# Minibinder substitutions against a TlpA family protein disulfide reductase

The target is a bacterial TlpA family protein disulfide reductase.

Target sequence: MGVLFLWMVMAFAAPEMIPTEDVDLVGRTAPPIQAQMMEGGDFSLESLRGSPVVLAFWASWCGPCRNELPALSELAKKRPEVKFFAVNVDREIPPAQRFLDQVKSELPVVWDQQSIALGSFQVLSMPTLFLIDKRGTVKFLKVGYGTASGLTDLEKALDELK

Starting binder sequence: NKIREKFWEIVKKNKGKDDIREDYKELKKLVKKEKDKKEVLKMLKEMEDEVTKKLPDDIHIAMILIFTLERYIKKQQ

Predicted complex (target, then binder):
Amino acid sequence: MGVLFLWMVMAFAAPEMIPTEDVDLVGRTAPPIQAQMMEGGDFSLESLRGSPVVLAFWASWCGPCRNELPALSELAKKRPEVKFFAVNVDREIPPAQRFLDQVKSELPVVWDQQSIALGSFQVLSMPTLFLIDKRGTVKFLKVGYGTASGLTDLEKALDELK
Amino acid sequence: NKIREKFWEIVKKNKGKDDIREDYKELKKLVKKEKDKKEVLKMLKEMEDEVTKKLPDDIHIAMILIFTLERYIKKQQ
């Protein structure tokens, strides 16, 4: 009587588990990425374990991304132990390539044409970047980019990785 | 159409905002109710074309909403 009734009451009263909220990725294992590089070749986020990774989501229609990518490119030169990638979400290459021709960025570009990484990383604003440590844990998330503050917060987060 | 109306409402109201999660949830509910997902994808493409022609101040919000809804629908299949 007790155990069966308790199970029936708990099952009847249990809330319907329909995900309605985004999950905070900081402190969690980064979602996997399998994609092609815009310059050719395959990209696998999982294959980068052992190195810190910066993923910067961008699109050709993102104004602030025009200032962020050059800044990240310069930071990457100063931090060769960190793997920096610009994750592009444009549907077509020509607009993305025109954007890249207009900015000074040498970052390798992952092409998220199908918006798979956009979705799994829950990106709802541009630009958005993630710092992933050598174990694959998301350590830092930054939404937006301001020229005055630049990348100071990312640089501090990188220094704290130890 | 309720989806189109809500989409443009979000784009217009969120000028300068960085976080649209609550508005996206409402729009996603409307998309979830539609039985013909192919018609929703067609409508999303039409709205994308409208956004690129109009060049609204908040084009990134409009494009992110379109892309995330398309991903949501395709993952359901």
């Amino acid at each position: 009587m007790g155990v069966l009734f308790l199970w029936m009451v708990m099952a009847f009263a249990a809330p319907e588990m329909i995900p309605t909220e985004d999950v905070d990725l900081v402190g969690r294992t980064a979602p996997p990425i399998q994609a092609q590089m815009m310059e050719g070749g395959d990209f696998s986020l999982e294959s980068l374990r052992g190195s810190p990774v910066v993923l910067a989501f961008w699109a050709s229609w993102c104004g602030p991304c025009r200032n962020e990518l050059p800044a990240l490119s310069e930071l990457a030169k100063k931090r060769p132990e960190v793997k920096f990638f610009a994750v592009n979400v444009d549907r077509e290459i020509p607009p993305a390539q025109r954007f890249l021709d207009q900015v000074k960025s040498e970052l390798p570009v992952v092409w998220d044409q199908q918006s798979i990484a956009l979705g799994s990383f829950q990106v709802l604003s541009m630009p958005t970047l993630f710092l992933i440590d050598k174990r694959g844990t998301v350590k830092f998330l930054k939404v937006g980019y301001g020229t005055a503050s630049g990348l100071t917060d990312l640089e501090k987060a990188l220094d704290e990785l130890k | 159409n309720k989806i189109r109306e809500k989409f443009w409402e979000i784009v217009k109201k969120n000028k300068g905002k960085d976080d649209i999660r609550e508005d996206y949830k409402e729009l996603k509910k409307l998309v979830k109710k539609e039985k013909d997902k192919k018609e929703v994808l067609k409508m999303l493409k039409e709205m994308e074309d409208e956004v690129t022609k109009k060049l609204p101040d908040d084009i990134h919000i409009a494009m992110i909403l379109i892309f995330t809804l398309e991903r949501y629908i395709k993952k359901q299949q």

All structures here are computed, and every effect on binding is a prediction rather than a measurement.

## 1. E48->Q and F67->I

In the starting binder, E48 on helix 3 forms a salt bridge with target R91. F67 on helix 4 rests against target W61, V89, R91 and L118.

The variant scores below the starting design and cannot be placed on the target with confidence. Glutamine removes the charge that pairs with R91, and isoleucine has less reach than the aromatic ring. Either could be responsible.

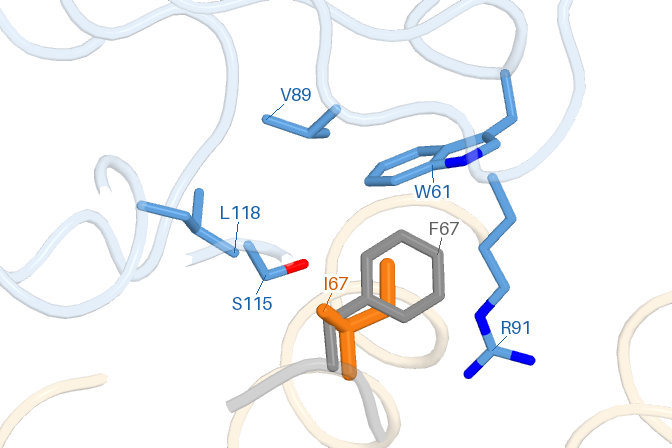
F67->I near target W61, V89, R91 and L118, with the old side chain in gray, the new one in orange and target residues in blue. Throughout, dashed lines are the polar contacts of just the one model drawn; the text counts only contacts that most of the models share.

## 2. E48->A and E70->K

Binder E48 and E70, the latter on helix 4, both form salt bridges with target R91.

This pair also scores below the starting design, with no reliable docked position. Alanine removes one negative charge and lysine reverses the other, so R91 probably faces repulsion where it had acidic partners.

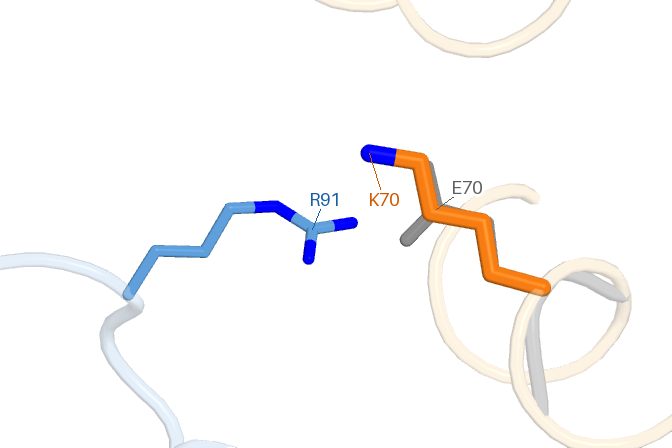
E70->K beside target R91, with the variant laid onto the earlier design's pose.

## 3. M63->L and I64->F

Both positions are on binder helix 4. M63 touches target W61, while I64 contacts W61, L124, S125 and M126.

The result scores below the starting design, and its placement is uncertain. Both new residues are hydrophobic, which suggests a problem of shape: phenylalanine may be too bulky at 64, or leucine may fit W61 less well than flexible methionine.

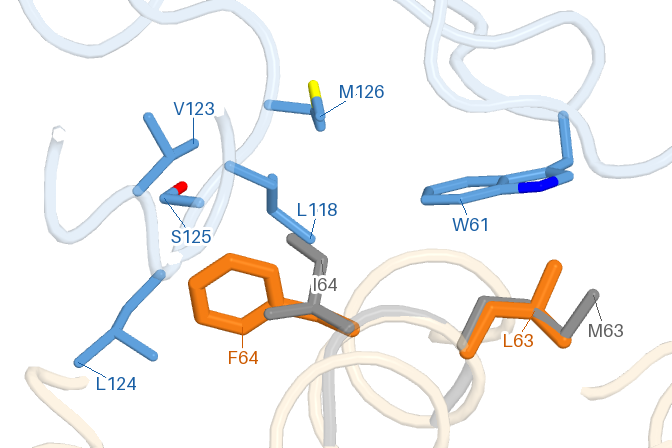
I64->F and M63->L near target W61 and L124 to M126, with the variant laid onto the earlier design's pose.

## 4. I20->Y and T68->R

Binder I20, in a loop, only grazes target L124. T68 on helix 4 lies against the same leucine.

The variant scores far above the starting design and becomes the best design so far, with both substitutions carried forward. Y20 rests on L124 and hydrogen-bonds to its backbone. R68 contacts target L118, G119, Q122 and L124, hydrogen-bonds to the backbone of Q122 and V123, and forms a salt bridge with E21. The binder shifts, and its R21 loses contact with target D22.

Arginine seems well suited here because its long stem can cover nonpolar surface while its tip reaches backbone carbonyls. This variant alone cannot divide the credit between the substitutions.

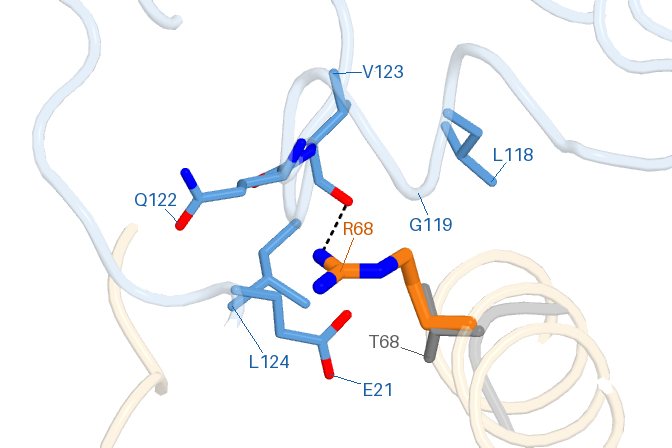
T68->R among target E21, L118, G119, Q122, V123 and L124.

## 5. K28->L and I64->N

K28 on binder helix 2 forms salt bridges with target E21 and D22. Binder I64 sits against the target's W61 and L124 to M126 patch.

Together, the substitutions score far below the best design so far, and no dependable binding arrangement emerges. Leucine cannot pair with the acids, and asparagine puts a polar amide on a mostly hydrophobic surface. Both are plausible costs.

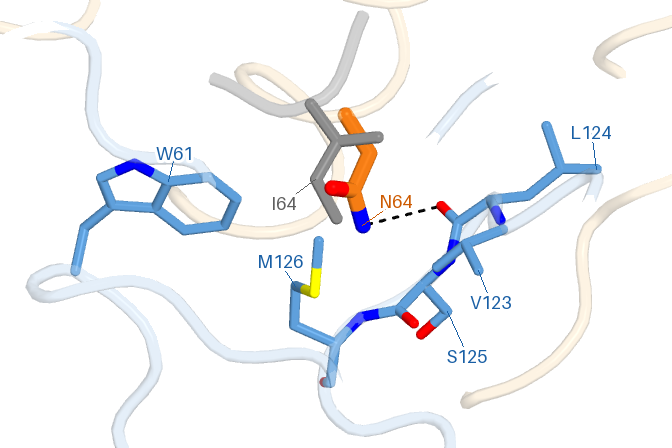
I64->N near target W61, V123, L124, S125 and M126.

## 6. V40->I and F67->V

V40 on binder helix 3 has no consistent contact with the target. Binder F67 spans target W61, V89, R91 and L118.

This variant scores far below the best design so far. I40 stays off the interface, and V67 reaches only L118. Binder I64 loses target M126, while R68 loses L118 and trades its E21 salt bridge for one with D22. Binder H60 gains target S125. Valine is probably too short to fill the site, although an effect of I40 on the fold cannot be excluded.

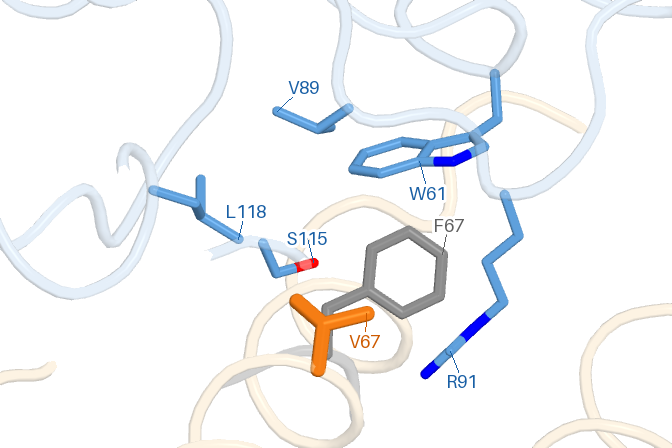
F67->V near target W61, V89, R91 and L118.

## 7. R68->E and E70->D

Binder R68 lies along target L118 to L124, with backbone hydrogen bonds and a salt bridge to E21. Binder E70 pairs with target R91.

The change scores far below the best design so far. D70 keeps the R91 salt bridge, but the binder shifts and E68 ends up against target E16, M17 and I18, hydrogen-bonded to the M17 backbone and close to the like charge of E16. Binder Y20 loses its hydrogen bond to target L124, and K28 its salt bridge to E21. Charge reversal at 68 is the likelier cause, since a carboxylate cannot donate hydrogen bonds to the carbonyls that arginine reaches.

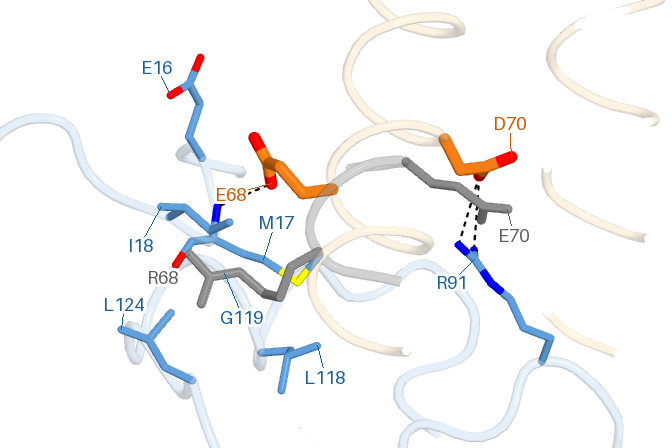
R68->E and E70->D with target E16, M17, I18, R91 and L124.

## 8. E48->Q and M63->I

Binder E48 is salt-bridged to target R91, and binder M63 leans on target W61.

The pair scores below the best design so far. Q48 no longer holds a contact with the target. I63 still touches W61, but binder F67 loses W61 and V89, and R68 loses its salt bridge to target E21. The missing charge may weaken the hold on R91, or the branched isoleucine may disturb the neighboring packing.

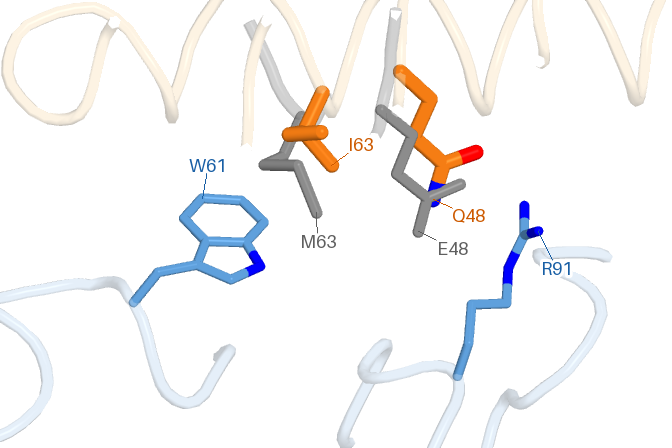
M63->I and E48->Q beside target W61 and R91.

## 9. Y20->I

Binder Y20 touches target L124 and hydrogen-bonds to its backbone. This substitution restores the starting residue.

It scores about level with the best design so far, so Y20 stays. I20 contacts L124 without the hydrogen bond, and binder R68 loses its salt bridge to target E21. Neither bond appears essential. Because this sequence differs from the start only by T68->R, the arginine accounts for most of the gain in variant 4.

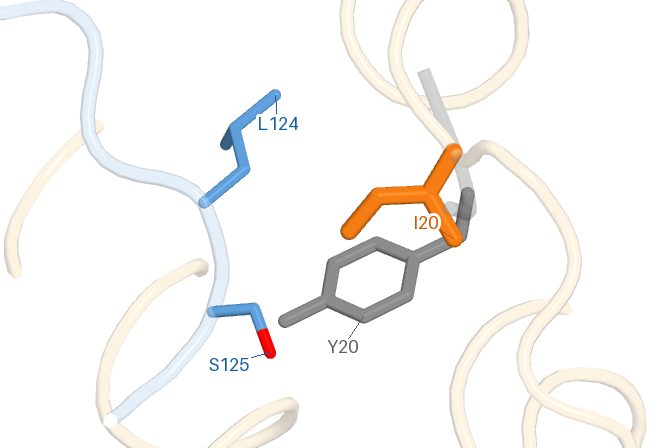
Y20->I beside target L124 and S125.

## 10. Y24->F

Y24 on binder helix 2 rests against target L124.

Removing its hydroxyl leaves the score essentially unchanged, and Y24 is kept. F24 makes the same contact, so the ring seems sufficient. Binder K28 and R68 both lose their salt bridges to target E21, again suggesting that pairing with this acid adds little.

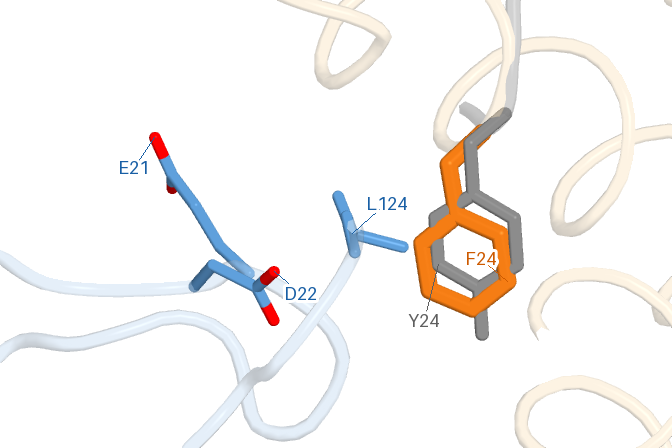
Y24->F near target E21, D22 and L124.

## 11. Y20->E and F67->S

Binder Y20 contacts the side chain and backbone of target L124, while binder F67 covers target W61, V89, R91 and L118.

The variant scores far below the best design so far and has no trustworthy placement. Serine probably leaves the hydrophobic site at 67 unfilled. Position 20 tolerates isoleucine, but a charged glutamate beside L124 could add to the loss.

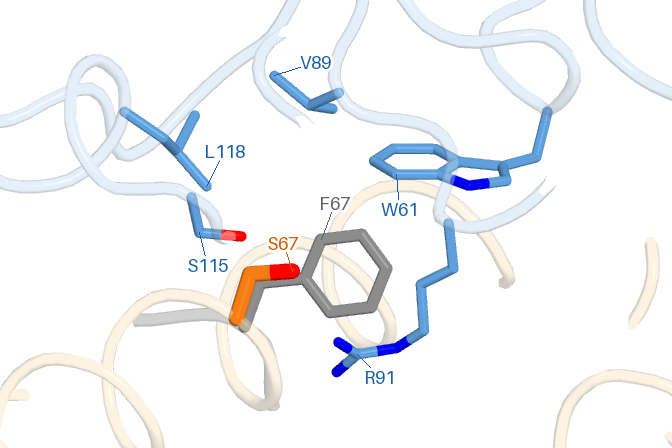
F67->S near target W61, V89, R91 and L118, with the variant laid onto the earlier design's pose.

## 12. R68->F and E70->Q

Binder R68 hydrogen-bonds to the backbone of target Q122 and V123, touches the surrounding residues and pairs with E21. Binder E70 is salt-bridged to target R91.

These substitutions score far below the best design so far, leaving the binder's position unresolved. Phenylalanine offers bulk without hydrogen-bond donors, and glutamine lacks the charge to pair with R91. Their separate costs are unknown.

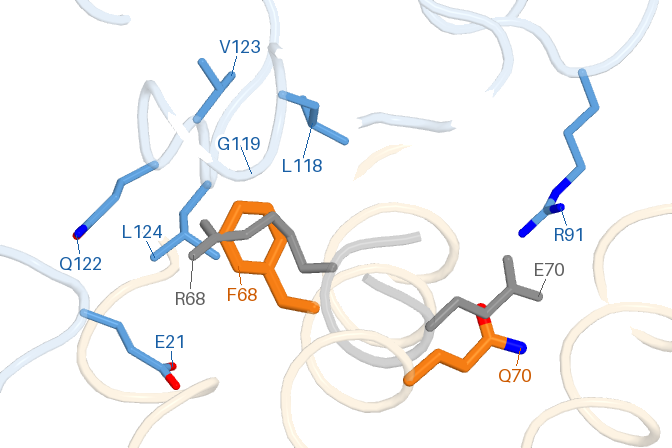
R68->F and E70->Q with target E21, R91, Q122, V123 and L124.

## 13. D58->E and H60->E

Both residues are on binder helix 4. D58 makes no lasting target contact, and H60 touches target W61.

The variant scores above the best design so far, and both substitutions are carried forward. E58 remains off the interface, while E60 contacts target W61 and C62 and hydrogen-bonds to the backbone of G63. Binder R21 gains a hydrogen bond to the target Q122 backbone, and E48 loses its close packing against target R91.

G63 lies in a target helix, where an exposed backbone NH would suit a carboxylate. That makes E60 the likelier contributor, though it is not tested alone.

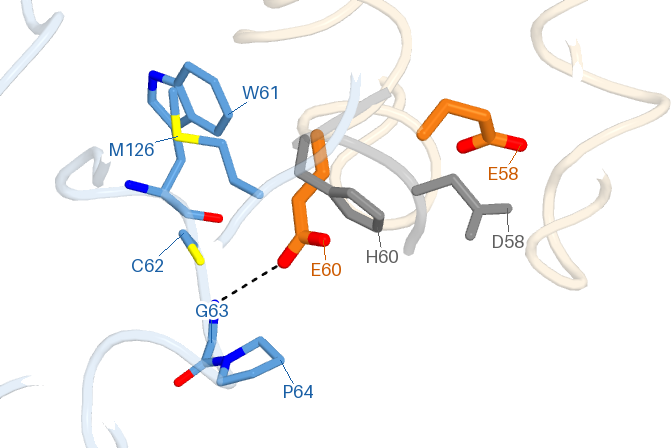
H60->E and D58->E with target W61, C62, G63 and P64.

## 14. R68->K and R71->Q

Binder R68 now contacts target L118, G119, Q122 and L124 and hydrogen-bonds to the V123 backbone. R71, also on helix 4, lies against target S115 and I116.

This pair scores far below the best design so far. K68 keeps the V123 hydrogen bond and touches L118, V123 and L124, but loses G119 and Q122. Q71 reaches only S115, and binder R21 loses its hydrogen bond to target Q122. Positive charge at 68 is preserved, so the loss may reflect arginine's broad, flat tip at 68, its reach at 71, or both.

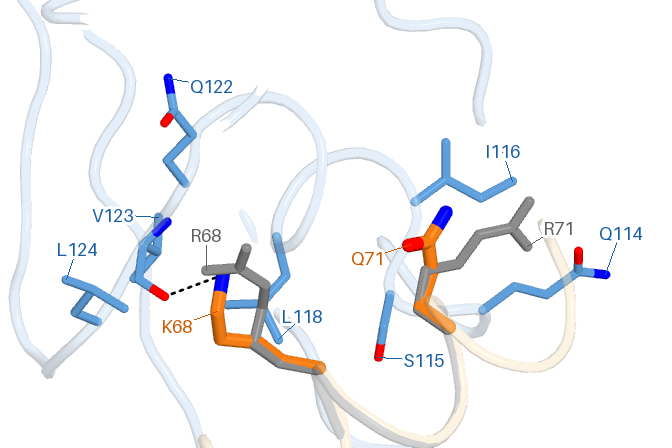
R68->K and R71->Q near target S115, I116, L118, Q122 and V123, with the old binder laid onto the new pose.

## 15. F67->L

In the best design so far, binder F67 contacts target W61, V89 and R91.

Leucine scores above phenylalanine here and is carried forward. L67 keeps V89 and R91 and exchanges W61 for L118, while binder R21 gains a salt bridge with target D22. Leucine may fit this site more closely than a rigid ring. It also has more reach than valine or serine and suits a helix better than isoleucine, although those residues were tried only alongside other substitutions.

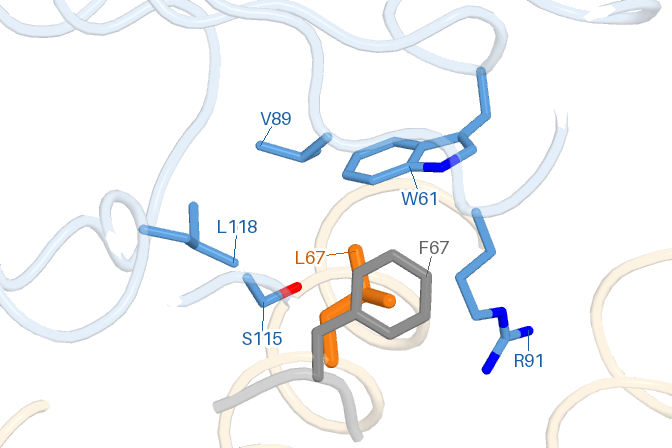
F67->L among target W61, V89, R91 and L118.

## 16. D18->K

D18, in a binder loop, touches target V143.

Reversing its charge scores about the same as the best design so far, and D18 is retained. K18 has no persistent target contact, and binder R21 loses its bonds to target D22 and Q122. These peripheral interactions seem to contribute little.

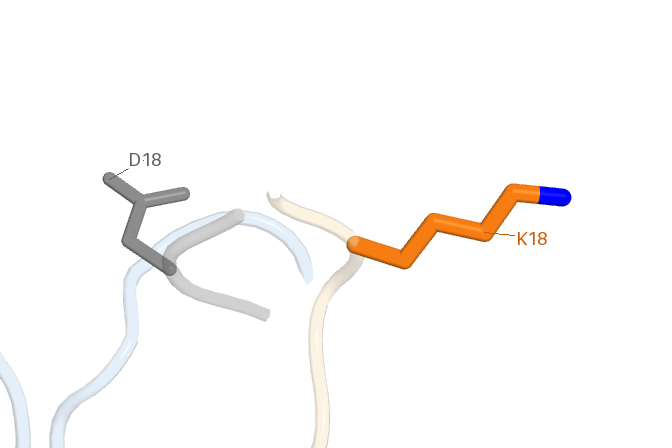
D18->K with the old binder laid onto the new pose and no target residue close enough to be drawn.

## 17. D18->K and P56->Q

Binder D18 contacts target V143, while P56 on helix 4 has no regular contact with the target.

The combination scores far below the best design so far and cannot be docked with confidence. D18->K alone makes little difference, which points to P56->Q or to the two acting together. The contacts do not explain this, but proline may hold the backbone in a shape that positions helix 4.

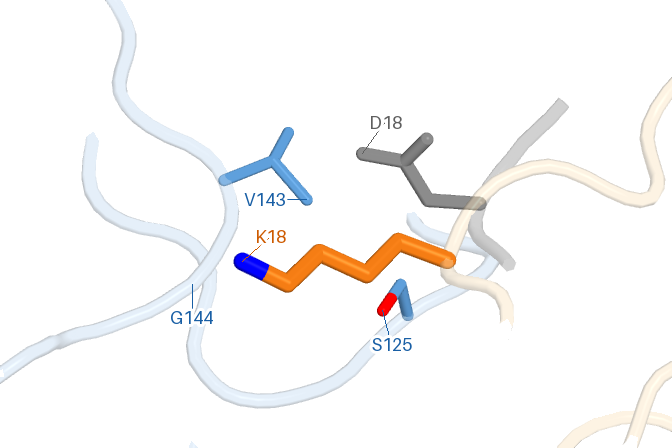
D18->K near target S125, V143 and G144.

## The final design

The best design overall is variant 15, which carries I20->Y, D58->E, H60->E, F67->L and T68->R. It scores far above the starting design, and its interface is predicted with confidence.

Final sequence: NKIREKFWEIVKKNKGKDDYREDYKELKKLVKKEKDKKEVLKMLKEMEDEVTKKLPDEIEIAMILILRLERYIKKQQ

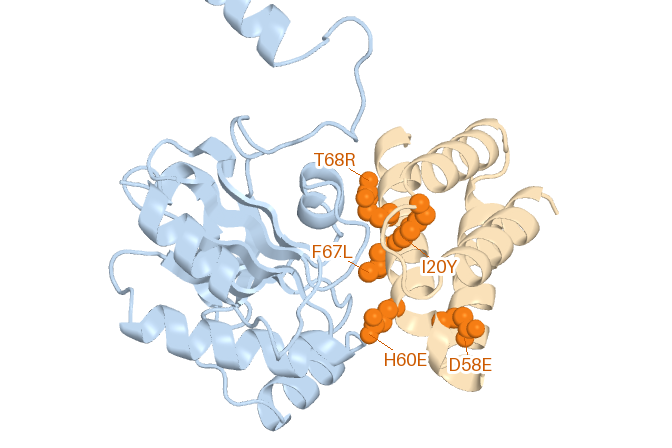
The final complex, with the target in pale blue, the binder in pale orange and side chains that differ from the start as orange spheres.

## What this target wants

The predictions favor an interface carried by binder helix 4. Arginine at 68 has the strongest support, lying along target L118 to L124 and hydrogen-bonding to the backbone. Leucine is preferred at 67, against target V89, R91 and L118, with isoleucine at 64 covering the adjoining hydrophobic patch. Binder I59 and M63 contact target W61, and glutamate at 60 appears to suit the target G63 backbone.

Around this core, the predictions favor acids at binder 48 and 70 facing target R91, arginine at 71 over target I116, and hydrophobic side chains at 20 and 24 against target L124. Salt bridges to target E21 and D22 appear less important.

The changes to avoid, inferred mostly from paired substitutions, are replacing binder R68, putting small or polar residues at 67, putting aromatic or polar residues at 64, and removing the acids that face target R91. Binder P56 is also best kept, even though it makes no consistent contact with the target.